The starting design was a 70-residue minibinder against inosose dehydratase from Halobacteria, possibly a single domain of that enzyme.

Target: MARTAIQLYTLRGIDQPLPDVLRAVGETSFDAVEFAHRVGDADLKAVVEALEETDLEVAAAHVGLDRLESEHEETTAFYAELGCTDLVVPWLDPSNFESEEAVGAVAERLNQTAAALDGRGFCLHYHNHDQEFVDCGDRTAVDELLERTDDSIGFEIDLGWANAAGGDPVDLFDRYGDRITHVHFADADSESMSCVELGEGDLDLDACVEAAHDASIEWHIYEHDEPTNPHESLLYGAQTLDSFR

Starting binder: MLKKVVIKLGGIKYRLLYDDSITEEEAKKLLEIAAELAREYPDLHYHGQRAFIVKEVIELAKKVEKRKKR

Structure prediction before any mutation:
Amino acid sequence: MARTAIQLYTLRGIDQPLPDVLRAVGETSFDAVEFAHRVGDADLKAVVEALEETDLEVAAAHVGLDRLESEHEETTAFYAELGCTDLVVPWLDPSNFESEEAVGAVAERLNQTAAALDGRGFCLHYHNHDQEFVDCGDRTAVDELLERTDDSIGFEIDLGWANAAGGDPVDLFDRYGDRITHVHFADADSESMSCVELGEGDLDLDACVEAAHDASIEWHIYEHDEPTNPHESLLYGAQTLDSFR
Amino acid sequence: MLKKVVIKLGGIKYRLLYDDSITEEEAKKLLEIAAELAREYPDLHYHGQRAFIVKEVIELAKKVEKRKKR
């Protein structure tokens, strides 16, 4: 049975310290959180205390590739304190996906980073947006990337961005189910290329839920990049993902 | 409930989420500032960010001012 988390970027508009946001998440049916980049600015002791008080687990953390390459010792020590050993590269500039050669260079960077993290007991994952779904020779750039990266590198599929970019998330579960480690249940409007509430975009959500179950994906993570009411999104995300179990 | 304004700069749609504490015209001006600063100082905000909230624009502007005082 899949475990549910919320990507805390969703809640950045709540004007409260991160430990208090964690306590609010703890009042919902979410099992865990996924940290955004800004956890590094928080009071680490207070965050750990809030995680303990709420019994929330940590599904993953988003960390930029440049930081992992330049500061992986400090970074892994920090996330170990939070109880997190799964680090996700959430974004790479579109120029990295414009050719087979560019994808190959990025894949090599990811492979080297994954090897360094593995030596410390950490797993590296990659999270897509829309830029990975451009044509790259005989296949898309995301296909090229997954084929050129080591099998130990997980894929955190963002359903909304994949679908809005013209990809087929169900097909990706079928072809890459052994690589997918986390699913972002997020939605987007393909005409505007903007994040919208889960269920309000172009995503065939029922088909994606079925595909995620068929692939036995362990982590289901709710995200909305631009909620007009983050408190409502917190409750909606919890209820909606809970309904998928 | 937050409202949203959109601008386009450099081929990218940027969005700002805001409440009734500012007007739509003020929100558009803040977003223009945020988009320009984000492009000029890519290391001072979340990389690839396309949607901002008002407090993030203020934080970015403060970081930029500190950088310039060097």
């Amino acid at each position: 049975m899949a475990r549910t988390a919320i990507q805390l970027y969703t809640l950045r508009g709540i004007d409260q310290p991160l430990p208090d946001v964690l306590r609010a998440v703890g009042e919902t049916s979410f099992d865990a959180v996924e940290f955004a980049h800004r956890v590094g600015d928080a009071d680490l002791k207070a965050v750990v205390e809030a995680l303990e008080e709420t019994d929330l687990e940590v599904a993953a953390a988003h960390v930029g590739l440049d930081r992992l390459e330049s500061e992986h010792e400090e970074t892994t020590a920090f996330y170990a304190e939070l109880g997190c050993t799964d680090l996700v590269v959430p974004w790479l500039d579109p120029s990295n996906f414009e050719s087979e050669e560019a994808v190959g260079a990025v894949a090599e960077r990811l492979n080297q980073t994954a090897a360094a993290l593995d030596g410390r007991g950490f797993c590296l994952h990659y999270h897509n947006h829309d830029q990975e779904f451009v044509d790259c020779g005989d296949r898309t750039a995301v296909d090229e990337l997954l084929e050129r990266t080591d099998d130990s590198i997980g894929f955190e599929i963002d359903l909304g961005w994949a679908n809005a970019a013209g990809g087929d998330p169900v097909d990706l579960f079928d072809r890459y189910g052994d690589r997918i480690t986390h699913v972002h249940f997020a939605d987007a409007d393909s005409e505007s290329m903007s994040c919208v509430e889960l269920g309000e975009g172009d995503l065939d959500l029922d088909a994606c839920v079925e595909a995620a179950h068929d692939a036995s994906i362990e982590w289901h993570i709710y995200e909305h990049d631009e909620p007009t009411n983050p408190h409502e999104s917190l409750l909606y995300g919890a209820q909606t993902l809970d309904s998928f179990r | 409930m937050l409202k949203k304004v959109v601008i386009k700069l450099g081929g990218i749609k940027y969005r700002l989420l805001y409440d009734d504490s500012i007007t739509e015209e003020e929100a558009k001006k803040l977003l223009e500032i945020a988009a320009e600063l984000a492009r000029e100082y890519p290391d001072l905000h979340y990389h690839g960010q396309r949607a901002f909230i008002v407090k993030e624009v203020i934080e970015l502007a403060k970081k930029v001012e500190k950088r310039k005082k060097r």

The binder's N-terminus lay against target T228, while K4, R15 and L17 on its first two strands gathered around target E226. Its loop from Y46 to R50 reached target Y9, H37, W91 and D130, and its third strand and second helix met target R12 and R38. All structures and effects on binding here are a prediction model's estimates, not measurements. Each mutant was made from the parent, meaning the best design up to that point.

In the Q49F+E56S mutant, predicted recognition of the target was far poorer than in the parent. Loop residue Q49 had hydrogen-bonded to target Y9, and E56 on the second helix had formed salt bridges with target R12 and R38. Phenylalanine cannot make that hydrogen bond, and serine is short and uncharged. The mutant could not be placed reliably, and either loss might have been responsible.

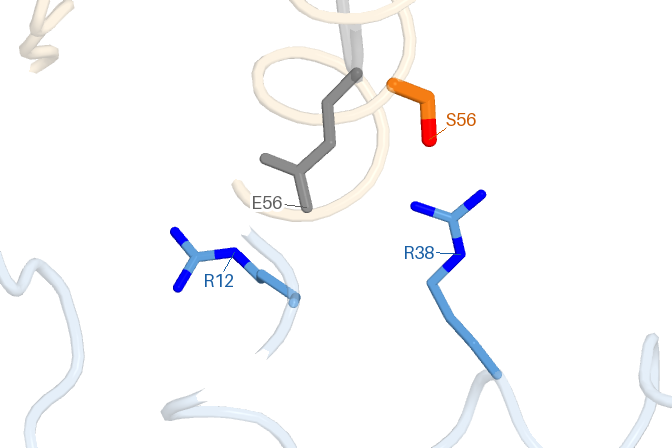
E56S near target R12 and R38, overlaid on the parent's pose, with the old side chain gray, the new one orange and target residues blue. Only one of the repeated predictions is pictured each time, with dashes for its possible hydrogen bonds; the text follows the consensus of the predictions, so the two can differ.

The L17F+H47M mutant was predicted to bind much worse. Binder L17 had rested against target E226, and H47 against target W91. A bulkier ring may have crowded the first site, or flexible methionine may have suited the tryptophan less than a flat histidine did, but no dependable complex emerged to check.

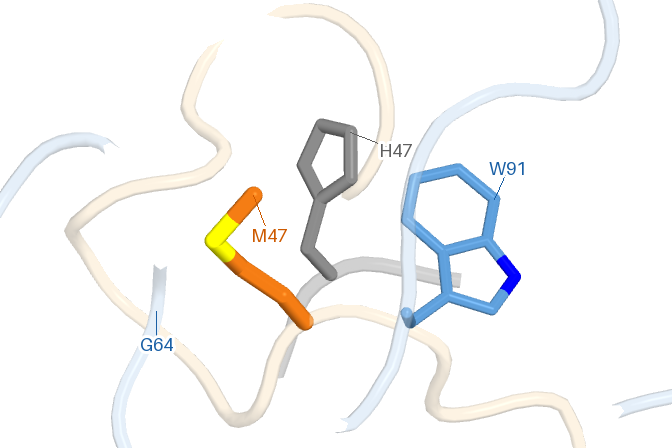
H47M with target G64 and W91.

K13P yielded a binder expected to grip the target more firmly, and it became the parent. Both lysine and proline only grazed target S192 from the second strand, so the contacts did not explain the gain. Proline may have stiffened the backbone in a useful shape.

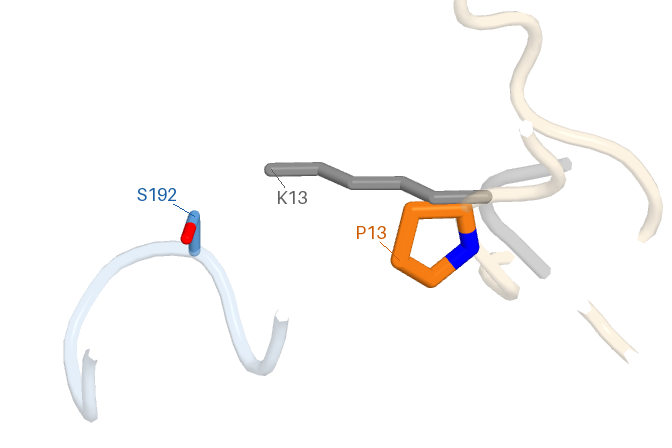
K13P beside target S192.

With I12R on the binder, predicted binding went down. Neither side chain held a lasting contact with the target. Any cost was presumably indirect, perhaps from replacing a hydrophobic, strand-favoring residue with a long charged one.

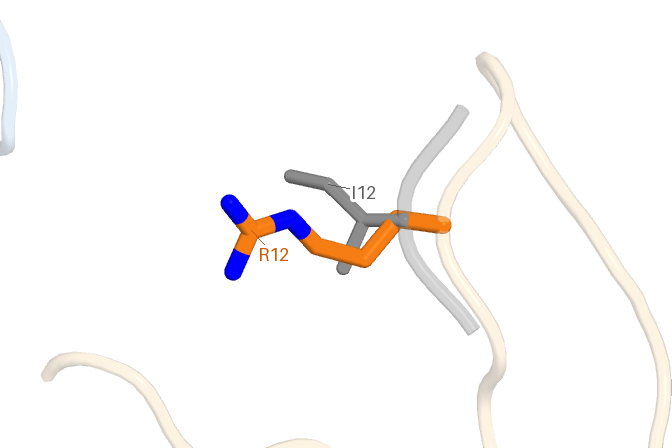
Binder substitution I12R, with no target residue near enough to draw.

In the R50E mutant, modelled recognition fell far below the parent's, with no convincing binding position. Loop residue R50 had formed a salt bridge with target D130. Glutamate would face that aspartate with a like charge, and since this was the only substitution, it made a good case for the pairing's importance.

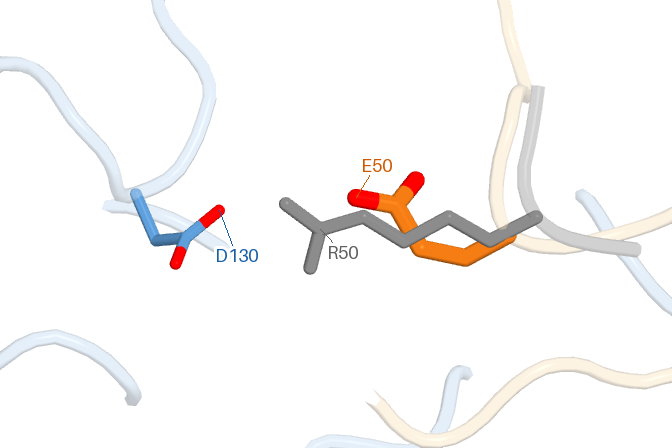
R50E and target D130.

The R15I+L17W mutant was predicted to bind much worse. On the second strand, R15 had lain against target S194 and E226 and formed a salt bridge with the latter, which L17 also touched. Isoleucine removed the charge while tryptophan added considerable bulk nearby. The model found no settled arrangement, and the two effects could not be separated.

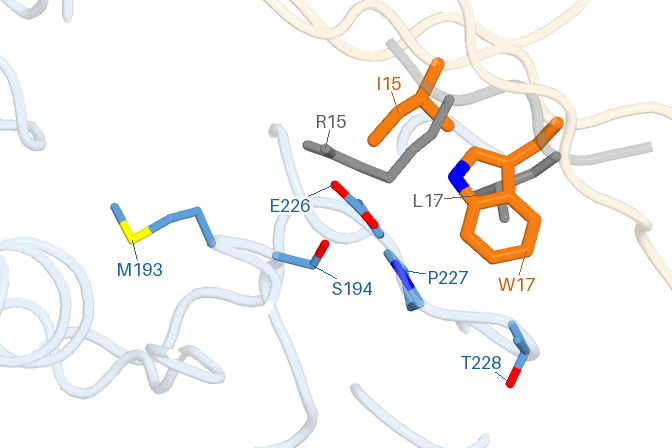
R15I+L17W with target M193, S194, E226, P227 and T228.

G48P gave a binder with a weaker computed grip than the parent's. Glycine had only brushed target W91, whereas proline sat against it, but binder R15 lost its packing on target S194. The loop may have needed glycine's backbone freedom more than it needed another contact.

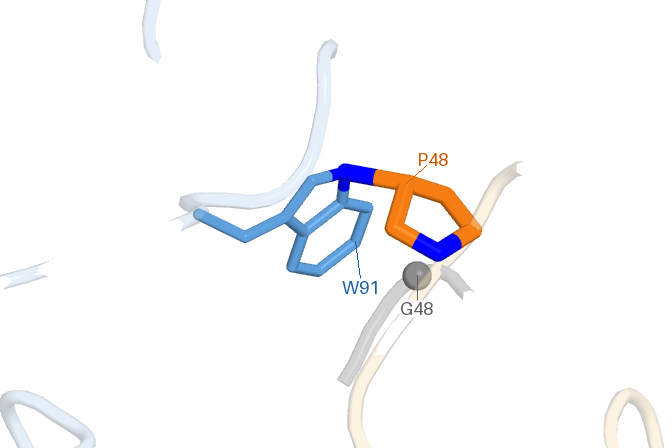
G48P next to target W91.

With F52D+E59S, predicted binding dropped sharply and the binder's placement became uncertain. F52 on the third strand had scarcely reached target R12, and E59 on the second helix had no persistent target contact in this parent. Lost contacts therefore explained little. Aspartate is a poor strand former, so replacing the phenylalanine may have disturbed the binder's own fold.

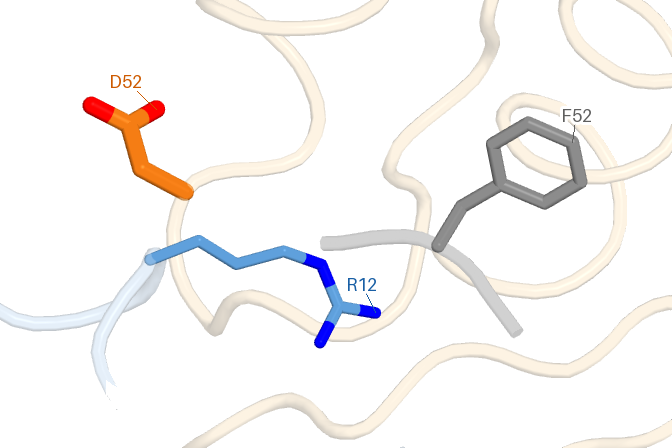
F52D near target R12, superimposed on the parent's pose.

In the L17K+A51I mutant, recognition was predicted to be far poorer. Binder L17 and A51 had both touched target E226, and the backbone of A51 had hydrogen-bonded to target R12. Lysine near a glutamate looks attractive on paper, but branched isoleucine may not have fitted where the third strand approached so closely. With no trustworthy pose, that remained a guess.

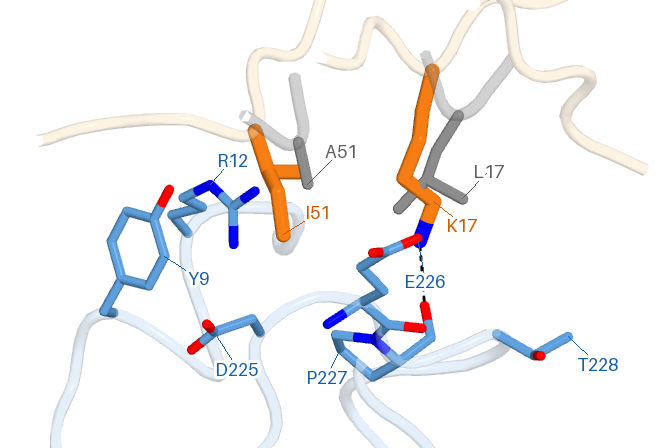
L17K+A51I with target Y9, R12, D225, E226, P227 and T228.

The L31A+I53L mutant was predicted to bind better, and both substitutions were carried forward. Position 31 on the first helix had no stable target contact before or after. Leucine at 53 lay against target R12 as isoleucine had, while binder R15 stopped packing on target E226. Leucine may have matched the arginine's aliphatic stem better, but the contacts showed no clear gain and neither substitution was tested alone.

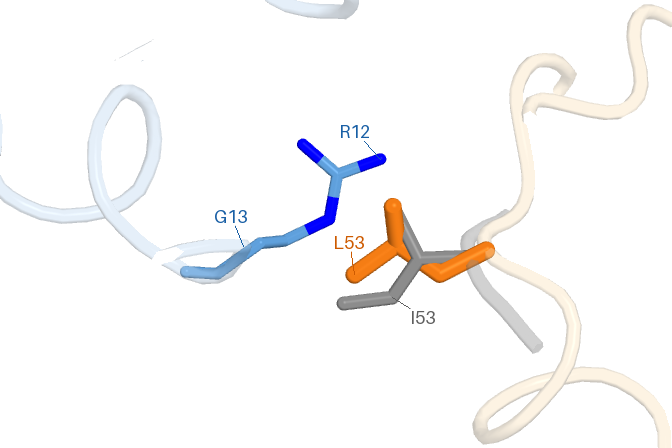
I53L with target R12 and G13.

H47E+R50P yielded a binder expected to hold the target far less firmly. H47 had rested on target P90 and W91, whereas E47 lay against target G64. P50 touched target W91 but gave up the salt bridge to D130. Binder Q49 also lost its hydrogen bond to target Y9, and A51 its contacts with target R12 and E226. The loop seemed to have shifted, and new contacts from binder K4 to target S194 and from R15 to target E226 evidently did not compensate.

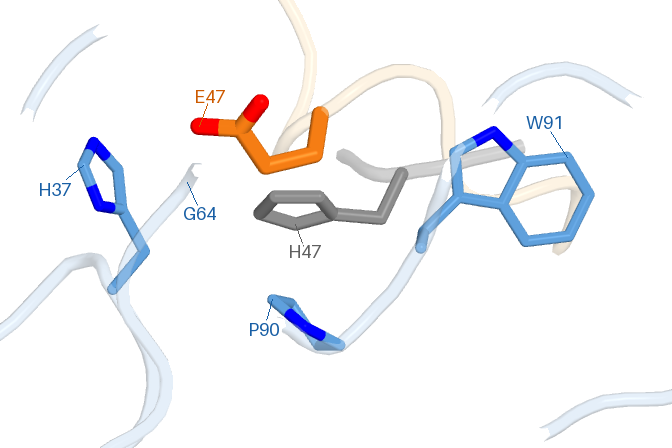
H47E among target H37, G64, P90 and W91.

With A51K+L53Q, modelled binding was down steeply, and no reliable complex formed. Both third-strand residues had contacted target R12, and A51 had also touched target E226. Lysine brought length and positive charge close to that arginine, while glutamine made a hydrophobic contact polar. Both alanine replacements had now been larger and fared badly, though each came with a second substitution.

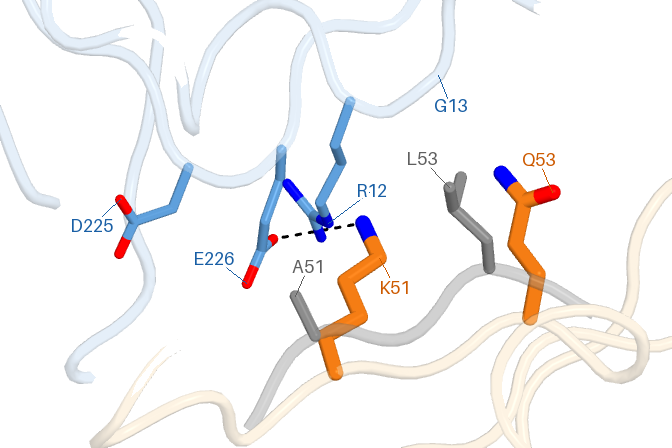
A51K+L53Q with target R12, G13, D225 and E226.

In the M1D+Y46W mutant, predicted recognition improved, making it the new parent. M1 had lain on target T228, while D1 hydrogen-bonded to target N229, albeit near the like charge of E232. Y46 had packed against target Y9 and H37 and hydrogen-bonded to H62. Tryptophan gave up that bond but covered all three residues plus A36, and binder R15 regained its packing on target E226. The broader ring plausibly filled this largely aromatic patch better, although D1 may have contributed.

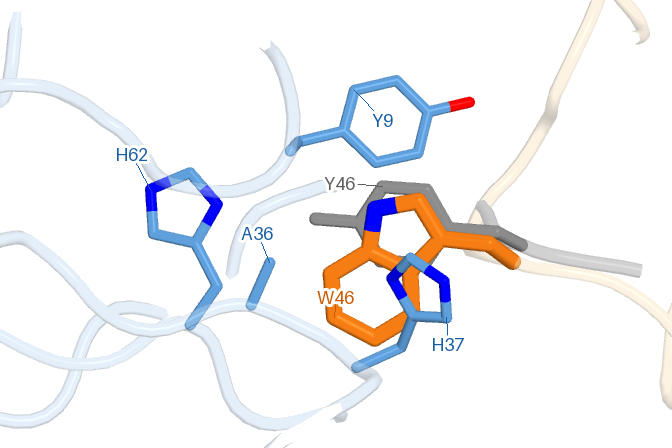
Y46W with target Y9, A36, H37 and H62.

The W46N+E56N mutant was expected to bind much worse. Asparagine at 46 was too small to cover what tryptophan had, and at 56 it could not keep the salt bridge to target R12. Two separate anchors were probably weakened at once, and the model could not place the binder with any certainty.

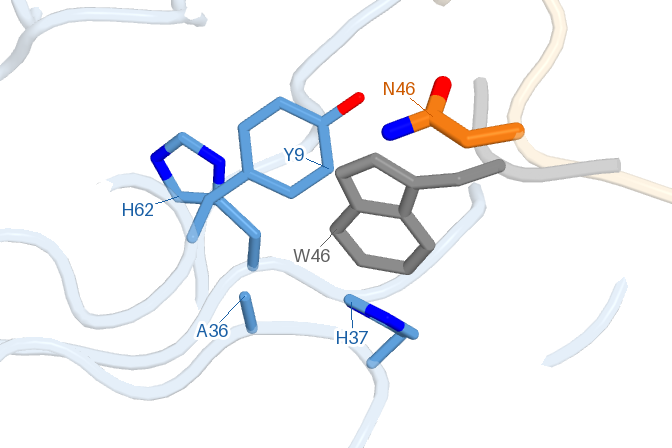
W46N overlaid on the parent's pose, with target Y9, A36, H37 and H62.

I12R+W46Y gave a binder with a far weaker predicted grip. The arginine at binder position 12 again found no steady partner, and tyrosine packed on target Y9 and H37 but not A36 or H62. That was consistent with a preference for tryptophan, but I12R had already hurt by itself, so the reversion could not take all the blame.

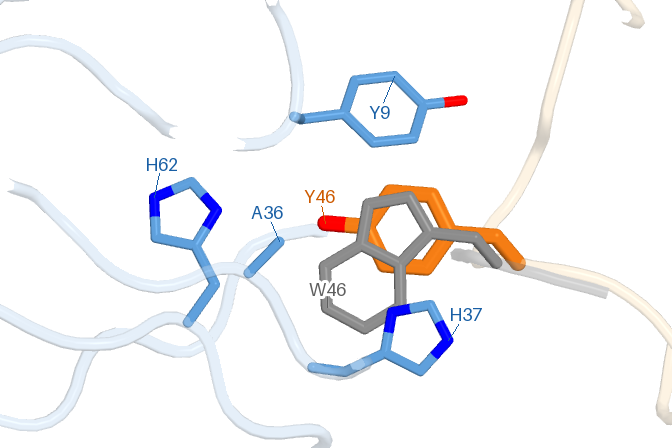
W46Y with target Y9, A36, H37 and H62.

The best design overall was M1D+K13P+L31A+Y46W+I53L. It was predicted to bind far better than the start, with a confidently modelled interface in which P13 now rested on target M193 and R15 also hydrogen-bonded to target S194.

Final binder: DLKKVVIKLGGIPYRLLYDDSITEEEAKKLAEIAAELAREYPDLHWHGQRAFLVKEVIELAKKVEKRKKR

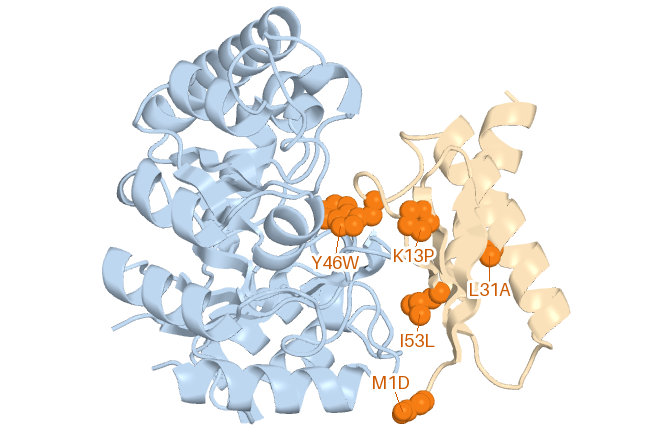
The final complex, with the target pale blue, the binder pale orange and side chains that differ from the start as orange spheres.

For this target, the predictions favored a large aromatic at binder position 46, preferably tryptophan, over target Y9, A36, H37 and H62. The rest of that loop did best with H47 against target P90 and W91, a flexible G48, Q49 hydrogen-bonding to target Y9, and a positive R50 facing target D130. Target E226 was best served by basic K4 and R15 alongside a medium-sized hydrophobe at 17. Around target R12, the favored set was a small A51, an aliphatic residue at 53, an acidic E56 and K55 bonding to the target's backbone. Binder L2 held target T228, and proline was preferred to lysine at 13.

The clearest things to avoid were an acid at 50, proline at 48 and arginine at 12. Extra bulk at 17 or 51, aspartate at 52 and loss of charge at 15 or 56 also looked unfavorable, but those warnings came only from double mutants and were less certain.